Engineer: One lysine stands out in this site, on a strand near the target's C-terminus, with an aspartate and a threonine of the binder meeting it. The target is 5-formyltetrahydrofolate cyclo-ligase from Mimivirus LCMiAC02, and the binder is a nanobody, numbered sequentially along its chain.

Target: MYKNNIRTYMLNKRYEYTSDNIQKKSLLIKKILFKNFDFNKINIIHTFLPILQKNEINTKIIISTILHNYKHCKILIPKINFKNKTLDHYYYKDDKHLLQNKYGIDEPYNCEKYKKKHNINIILVPLLAFDKNGHRVGYGGGYYDKFMIYYPKSIKIGLSLEEPIQIIDINNHDIKLNFCITPKNLYKFD

Starting nanobody: QVQLQESGGGLVQAGGSLRLSCAASGSDIEDLFMDWDRQAPGKQRELVATILIDGSTNYADSVKGRFTISRDNAKNTVYLQMNSLKPEDTAVYYCNAMDPFSGNKPVRYWGQGTQVTVSS

Folding the sequences together gives this model.
């Protein structure tokens, strides 16, 4: 399928999920993540925050697990720079230090800005679809490719509600995933 | 450095069975993603089976129901049990390991391979 058709198809499919479906799938994804990656070895993870009303994967359960069980691990969250159409990154504190932007996405408020001094071990990557080669279809803004190109050493882990599909119109300049986690499986890419 | 040594290859008649072994050193296999790949003459290398760190397994469609990947953490060894072998299974079989945390970047290690030949 072509990327634009995939975006339409996957957004419609997401719209059909119930909040219970998303909660169950998010718990399965969390389980696979923590059973296959040793968070005792991870010092910095970057994660997106969900818009739960849009049936996004509930990454807040991943954040909660890290805060309770892996207190050495620092968590980065993004803030959209609308002027430059890029992402800035901040250390997560708690829900009191979040404000919603104009798209309803929680963003850091009064948080310490990430200054690129320390390497990010893992980047959790939002997506609508992925293929068996580690290519993904995002929401179309290119924000994560602009972000990830500066972090070649970081492990890129896609989180997907769906199993992989074939993508016809791949862009070789886009950043490939290292892994992708679905509710059913962990996929590894070269 | 992870080092991998395959064994158990050979000549077998169609319908027969073989068990491949992959002995690992330099790291514990329970901390690694472990795969079996194969490469037939003139063809690209293909993934045959994987066992994840959590112990779950996945197989190529061409081998589902016939091949079983397993591991013995005490012996630091991964196995591929190959049943109902077909001439199309003739290939060099490679064990490989992926360390997702070596240097904060996934690193893959390969064995030298073992030949499997299935006669008709």
């Amino acid at each position: 399928m072509y990327k634009n058709n995939i975006r339409t198809y996957m957004l419609n499919k997401r719209y059909e999920y119930t909040s219970d479906n998303i909660q169950k799938k998010s718990l399965l994804i969390k389980k696979i993540l923590f059973k296959n990656f040793d968070f005792n070895k991870i010092n910095i993870i970057h994660t997106f925050l969900p818009i739960l009303q849009k049936n996004e994967i509930n990454t807040k359960i991943i954040i909660s697990t890290i805060l309770h069980n892996y207190k050495h691990c620092k968590i980065l969250i993004p803030k959209i720079n609308f002027k430059n159409k890029t992402l800035d990154h901040y250390y997560y504190k708690d829900d009191k230090h979040l404000l919603q932007n104009k798209y309803g996405i929680d963003e850091p408020y009064n948080c310490e800005k990430y200054k690129k001094k320390h390497n990010i071990n893992i980047i959790l990557v939002p997506l609508l679809a992925f293929d068996k080669n580690g290519h993904r279809v995002g929401y179309g803004g290119g924000y994560y490719d602009k972000f990830m190109i500066y972090y070649p050493k970081s492990i890129k882990i896609g989180l997907s509600l769906e199993e992989p599909i074939q993508i016809i119109d791949i862009n070789n300049h886009d950043i490939k995933l290292n892994f992708c986690i679905t509710p059913k499986n962990l996929y590894k890419f070269d | 450095q992870v080092q991998l040594q395959e064994s158990g290859g050979g000549l077998v008649q169609a319908g027969g069975s073989l068990r491949l072994s992959c002995a690992a050193s330099g790291s514990d296999i329970e901390d690694l993603f472990m795969d079996w790949d194969r490469q037939a003459p003139g063809k690209q290398r293909e993934l045959v089976a994987t066992i994840l760190i959590d112990g779950s397994t996945n197989y190529a469609d061409s081998v589902k129901g016939r091949f079983t990947i397993s591991r013995d953490n005490a012996k630091n060894t991964v196995y591929l049990q190959m049943n109902s072998l077909k001439p199309e299974d003739t290939a060099v079989y490679y064990c490989n390991a992926m360390d997702p945390f070596s240097g904060n970047k996934p690193v893959r290690y390969w064995g030298q391979g073992t030949q499997v030949t299935v006669s008709s």

Analyst: That is the target's Lys188. Every structure and binding effect here is computed, not measured. Each mutant is compared with the template, meaning the best design so far.

Engineer: Is a mutant with leucine in place of Thr50, leucine in place of Ile53 and aspartate in place of Asn58 a stronger binder than the template?

Analyst: No, it is predicted to be far weaker, with no reliable pose. In the template these CDR2 residues hydrogen-bond to the target's Lys188, Asn36 and Asn185 respectively, Ile53 through backbone. Leucine cannot reproduce threonine's hydroxyl bond, but any of the replacements could be responsible.

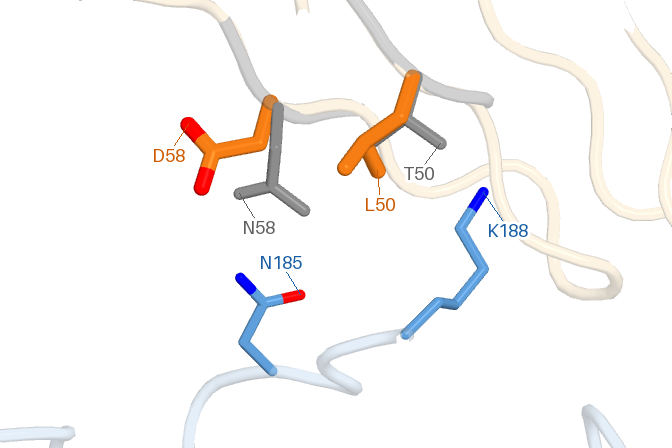
Leucine at 50 and aspartate at 58, laid onto the template's pose near target Asn185 and Lys188, with old side chains gray, new ones orange and target residues blue. Each close-up shows one of several predicted models, with close polar atoms joined by dashes; some don't hold up in repeat predictions, and the text doesn't count them.

Engineer: Do arginine in place of Asn104 and methionine in place of Pro106 make the binder stick better?

Analyst: No, predicted binding gets worse. In CDR3, Asn104 only grazes the target's Lys153 and Ile155, and arginine finds no lasting partner. Methionine keeps proline's contacts with target Asn178 and Phe179 but loses Ile155, while binder Pro100 leaves target Phe37. A looser loop or a positive charge near Lys153 might be the cause.

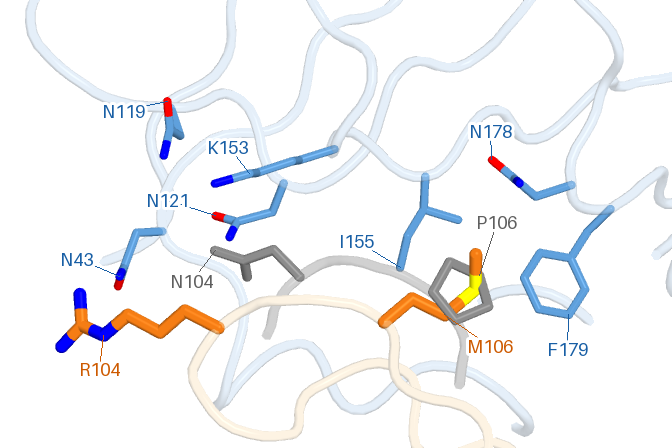
Arginine at 104 and methionine at 106, with target residues including Lys153, Ile155 and Phe179.

Engineer: Should phenylalanine in place of Met98 go into affinity maturation?

Analyst: Not alone; it seems to undermine predicted binding. This CDR3 methionine lies against the target's Phe179 and Lys188, and the ring adds Ile155. But binder Thr50 and Asn58 lose their hydrogen bonds, and binder Asp37 comes near the like-charged target Asp190. Those shifts may outweigh a new salt bridge from binder Asp61 to target Lys132.

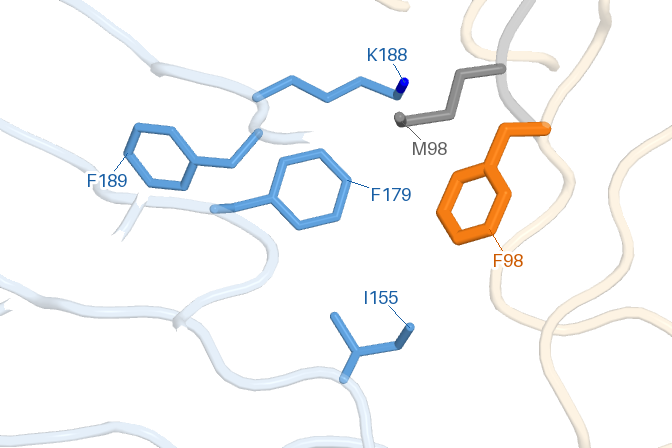
Phenylalanine at 98 with target Ile155, Phe179 and Lys188.

Engineer: Are leucine in place of Phe33 and proline in place of Thr50 harmful or helpful?

Analyst: Very harmful, apparently; the prediction finds no dependable pose. Phe33, in CDR1, rests against the target's Asn36, Phe179, Leu186 and Lys188. Leucine offers less surface, while proline removes the hydroxyl at 50 and may distort the strand. Their effects cannot be separated.

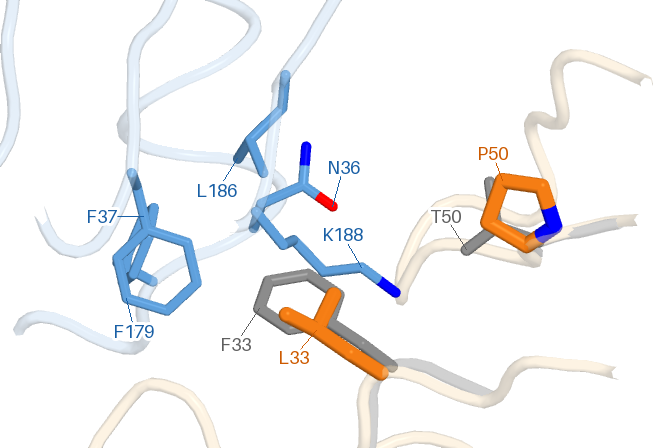
Leucine at 33 and proline at 50, laid onto the template's pose near target Asn36, Phe179 and Lys188.

Engineer: Tell me plainly whether aspartate in place of Pro100, methionine in place of Phe101 and proline in place of Arg108 help or harm.

Analyst: They harm predicted binding badly, leaving the pose uncertain. In the template's CDR3, Pro100 and Phe101 cover the target's Phe37, Phe101 also reaches Ile42, and Arg108 pairs with target Asp190. Putting charge on a greasy patch, removing a ring and breaking a salt bridge could each contribute.

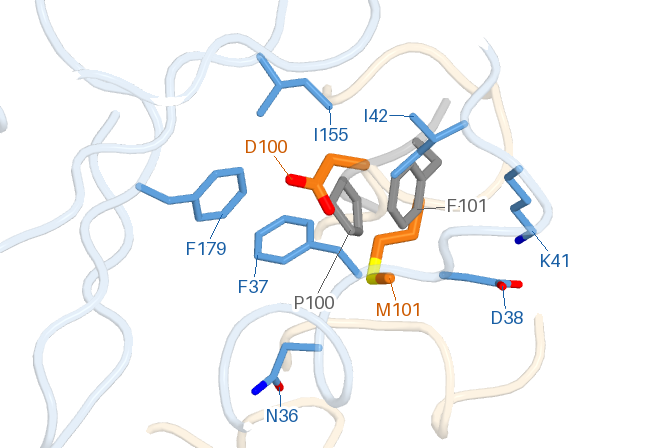
Aspartate at 100 and methionine at 101, laid onto the template's pose near target Phe37, Ile42 and Phe179.

Engineer: Is binding impaired by phenylalanine in place of Met98 together with glutamate in place of Asp99?

Analyst: Not at all; predicted binding is enhanced, and this becomes the template. The ring again adds target Ile155, and binder Thr50 again loses its hydrogen bond. This time binder Asn58 trades target Asn185 for the backbone of Lys188. Since phenylalanine alone does worse, glutamate seems to make the difference, perhaps indirectly: neither acid at 99 touches the target steadily.

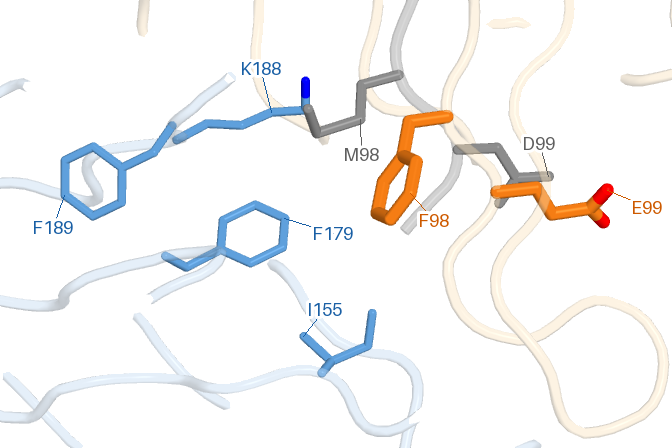
Phenylalanine at 98 and glutamate at 99, with target Ile155, Phe179 and Lys188.

Engineer: Does methionine in place of Leu52 give a stronger binder?

Analyst: Yes, it is modelled as stronger, and it is carried forward. Leucine in CDR2 contacts the target's Leu186 and Lys188; methionine keeps both and adds Tyr187. Its longer, flexible chain probably lies better along that strand.

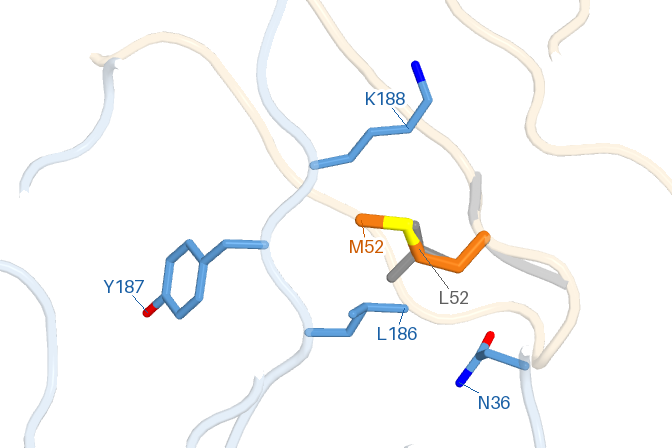
Methionine at 52 with target Leu186, Tyr187 and Lys188.

Engineer: Does tyrosine in place of Thr50 make it stick better?

Analyst: No, predicted binding is much worse. Threonine now simply sits against the target's Lys188. Tyrosine keeps that contact and hydrogen-bonds to the backbone of Leu186 and Lys188. However, binder Asn58 loses its bond to that backbone, and binder Arg45 loses a salt bridge to target Asp190. The bulky ring probably displaces its neighbours.

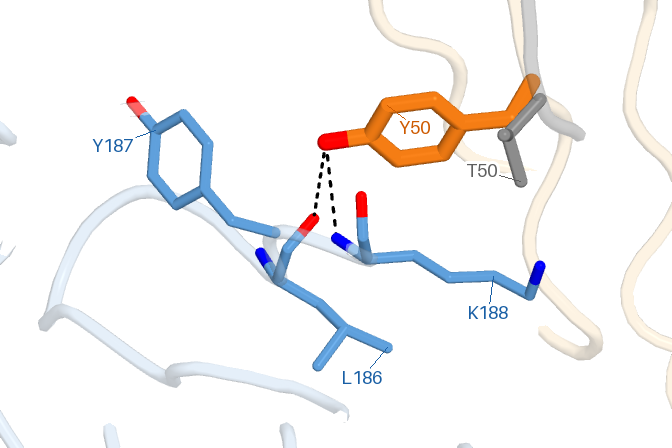
Tyrosine at 50 with target Leu186, Tyr187 and Lys188.

Engineer: Should tyrosine in place of Leu32, lysine in place of Ser56 and aspartate in place of Asn104 go into maturation?

Analyst: Yes, together they seem to boost predicted binding, so the template takes all three. Position 32, in CDR1, has no steady contact either way. Lys56, in CDR2, reaches the target's Ile32 and Asn185, which serine does not. Asp104 keeps a backbone hydrogen bond to target Asn119 and swaps a bond to Asn121 for a salt bridge with Lys153. Binder Glu99 also pairs with target Lys41, which binder Phe101 leaves. No single replacement can take the credit.

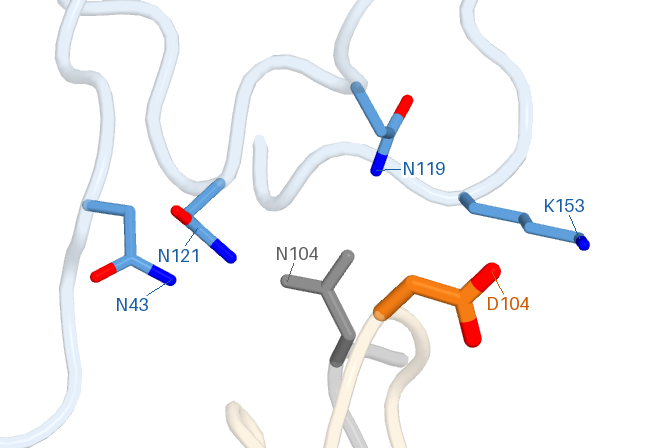
Aspartate at 104 with target Asn119, Asn121 and Lys153.

Engineer: Is serine in place of Ile53 harmful or helpful?

Analyst: Severely harmful by prediction, with no trustworthy pose. Ile53 leans on the target's Asn36 and makes a backbone hydrogen bond to it. Serine could form the same bond, so the branched, nonpolar side chain probably matters, through packing or by shaping CDR2.

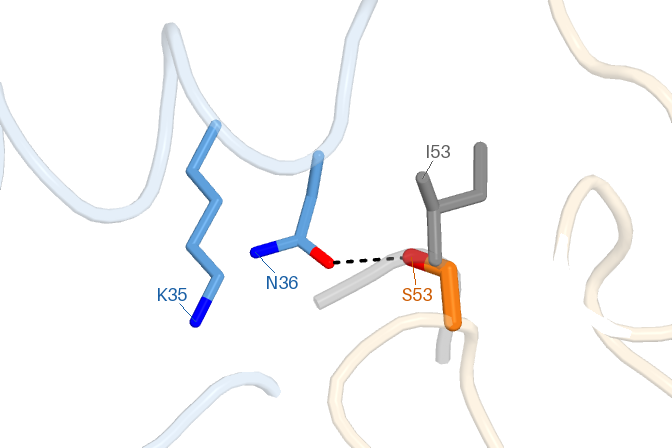
Serine at 53 with target Lys35 and Asn36.

Engineer: Plainly, do tyrosine in place of Phe33, glutamine in place of Phe98 and serine in place of Phe101 help or harm?

Analyst: They are predicted to harm greatly, and no convincing pose remains. Between them, the template's rings cover the target's Phe37, Ile42, Ile122, Ile155 and Phe179. Each replacement brings a polar group to that nonpolar surface, a likely cost, though their shares are unknown.

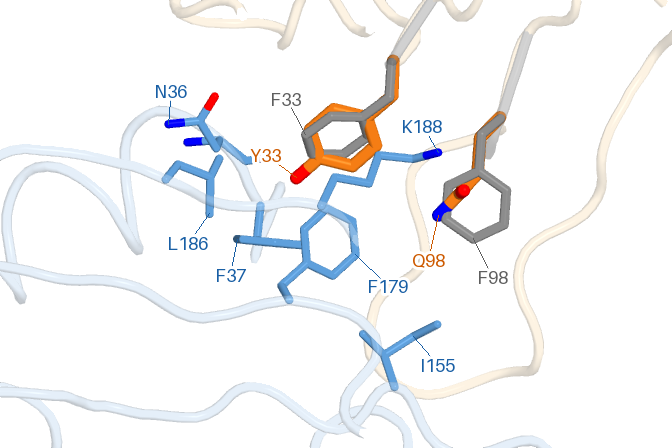
Tyrosine at 33 and glutamine at 98, laid onto the template's pose near target Phe37, Ile155 and Phe179.

Engineer: Is binding impaired by leucine in place of Met52 with glycine in place of Asp104?

Analyst: Yes, computed binding is impaired. Leucine keeps only the target's Leu186, giving up Tyr187 and Lys188. Glycine's backbone bond goes to target Asn121 instead of Asn119, and the Lys153 salt bridge disappears, leaving binder Lys105 near that like charge. Binder Ile53 also leaves target Asn36. Both replacements plausibly contribute.

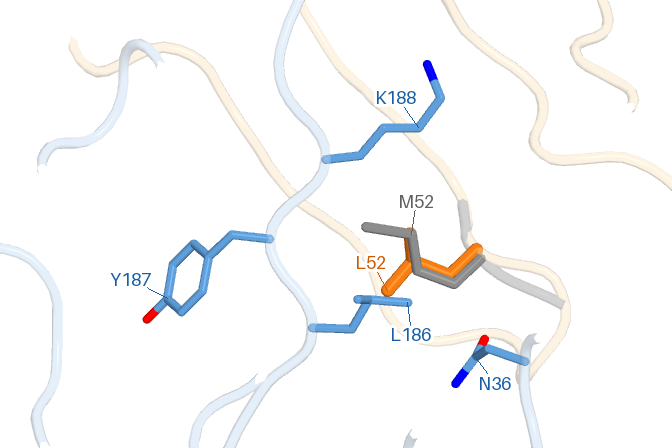
Leucine at 52 with target Leu186, Tyr187 and Lys188.

Engineer: Does isoleucine in place of Phe33 give a stronger binder?

Analyst: No, a far weaker one is predicted. Isoleucine still touches the target's Phe179 and Lys188 but loses Asn36 and Phe37. Binder Met52 also slips off target Tyr187, and binder Phe101 off Ile155. Being nonpolar seems insufficient without the ring's reach.

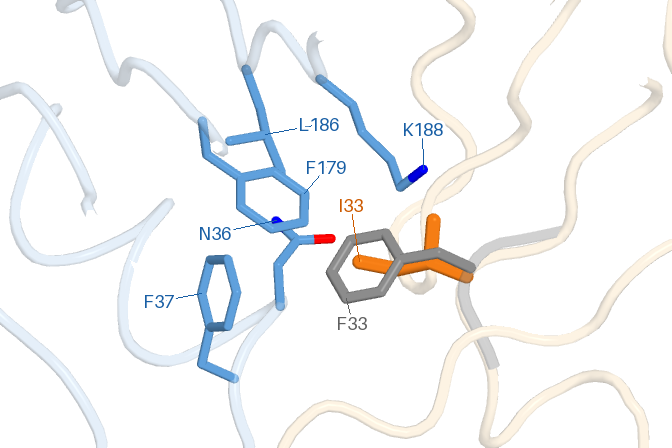
Isoleucine at 33 with target Asn36, Phe37, Phe179 and Lys188.

Engineer: Does tyrosine in place of Asp104 make it stick better?

Analyst: No, binding is expected to worsen. The backbone bond to target Asn119 survives, but the Lys153 salt bridge goes, and binder Asp54 leaves target Lys35. That suggests the negative charge is useful, consistent with the arginine and glycine mutants.

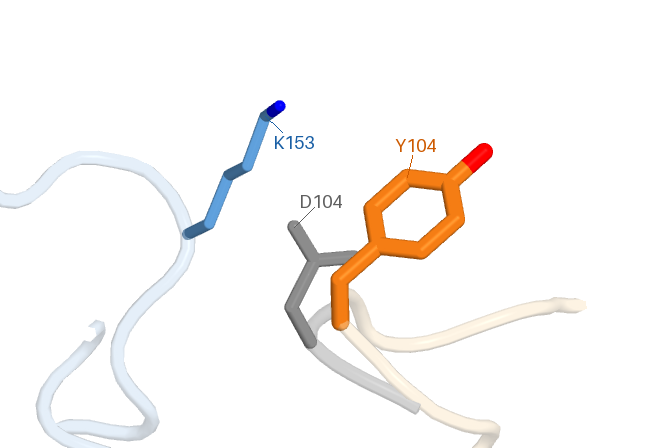
Tyrosine at 104 with target Lys153.

Engineer: Should threonine in place of Phe33 go into maturation?

Analyst: No, it seems to undermine predicted binding severely, and the pose is unresolved. A small polar side chain probably cannot span the target's Asn36, Phe37, Phe179 and Lys188 as the ring does.

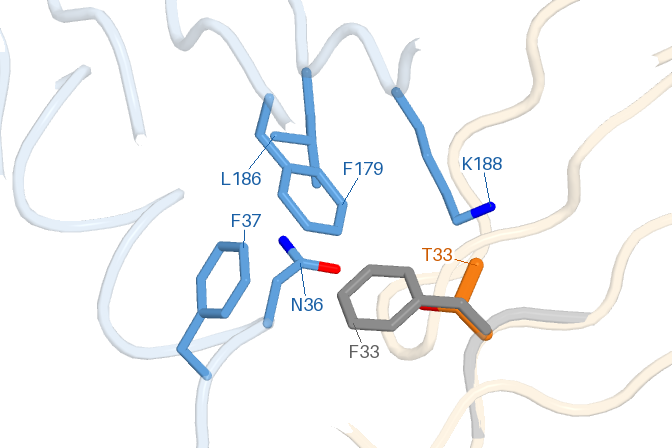
Threonine at 33, laid onto the template's pose near target Asn36, Phe37, Phe179 and Lys188.

Engineer: Which design comes out best overall?

Analyst: The one carrying Tyr32, Met52, Lys56, Phe98, Glu99 and Asp104. It is predicted to bind far better than the start, with a confidently modelled interface.

Final nanobody: QVQLQESGGGLVQAGGSLRLSCAASGSDIEDYFMDWDRQAPGKQRELVATIMIDGKTNYADSVKGRFTISRDNAKNTVYLQMNSLKPEDTAVYYCNAFEPFSGDKPVRYWGQGTQVTVSS

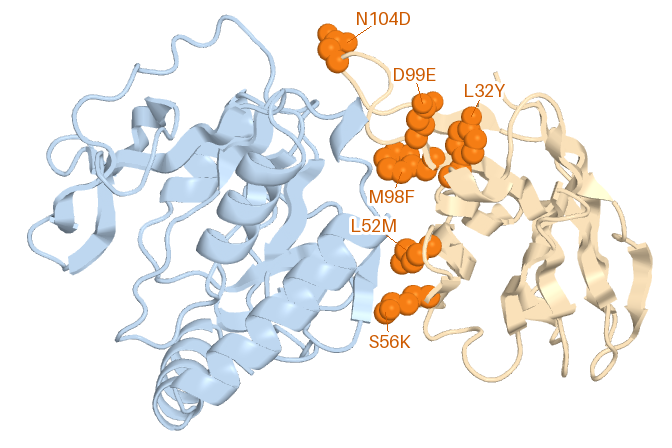
The final complex, with target pale blue, binder pale orange and side chains that differ from the start as orange spheres.

Engineer: So what does this target want from a binder?

Analyst: The predictions favor nonpolar cover over the target's Phe37, Ile155 and Phe179. Phenylalanine at binder position 33 has the clearest support. Phe101 and Phe98 extend that cover, though Phe101 is never varied alone and Phe98 helps only alongside Glu99.

Along the target's strand from Leu186 to Lys188, they favor methionine at binder position 52 and a compact threonine at 50, with binder Asp35 pairing with Lys188. Binder Ile53 should stay against target Asn36. At the edges, acids at binder positions 104 and 99 suit target Lys153 and Lys41.

They disfavor shrinking binder residue 33, a small polar residue at 53, bulk at 50 and losing the charge at 104, even when the replacement keeps some contacts or gains new ones.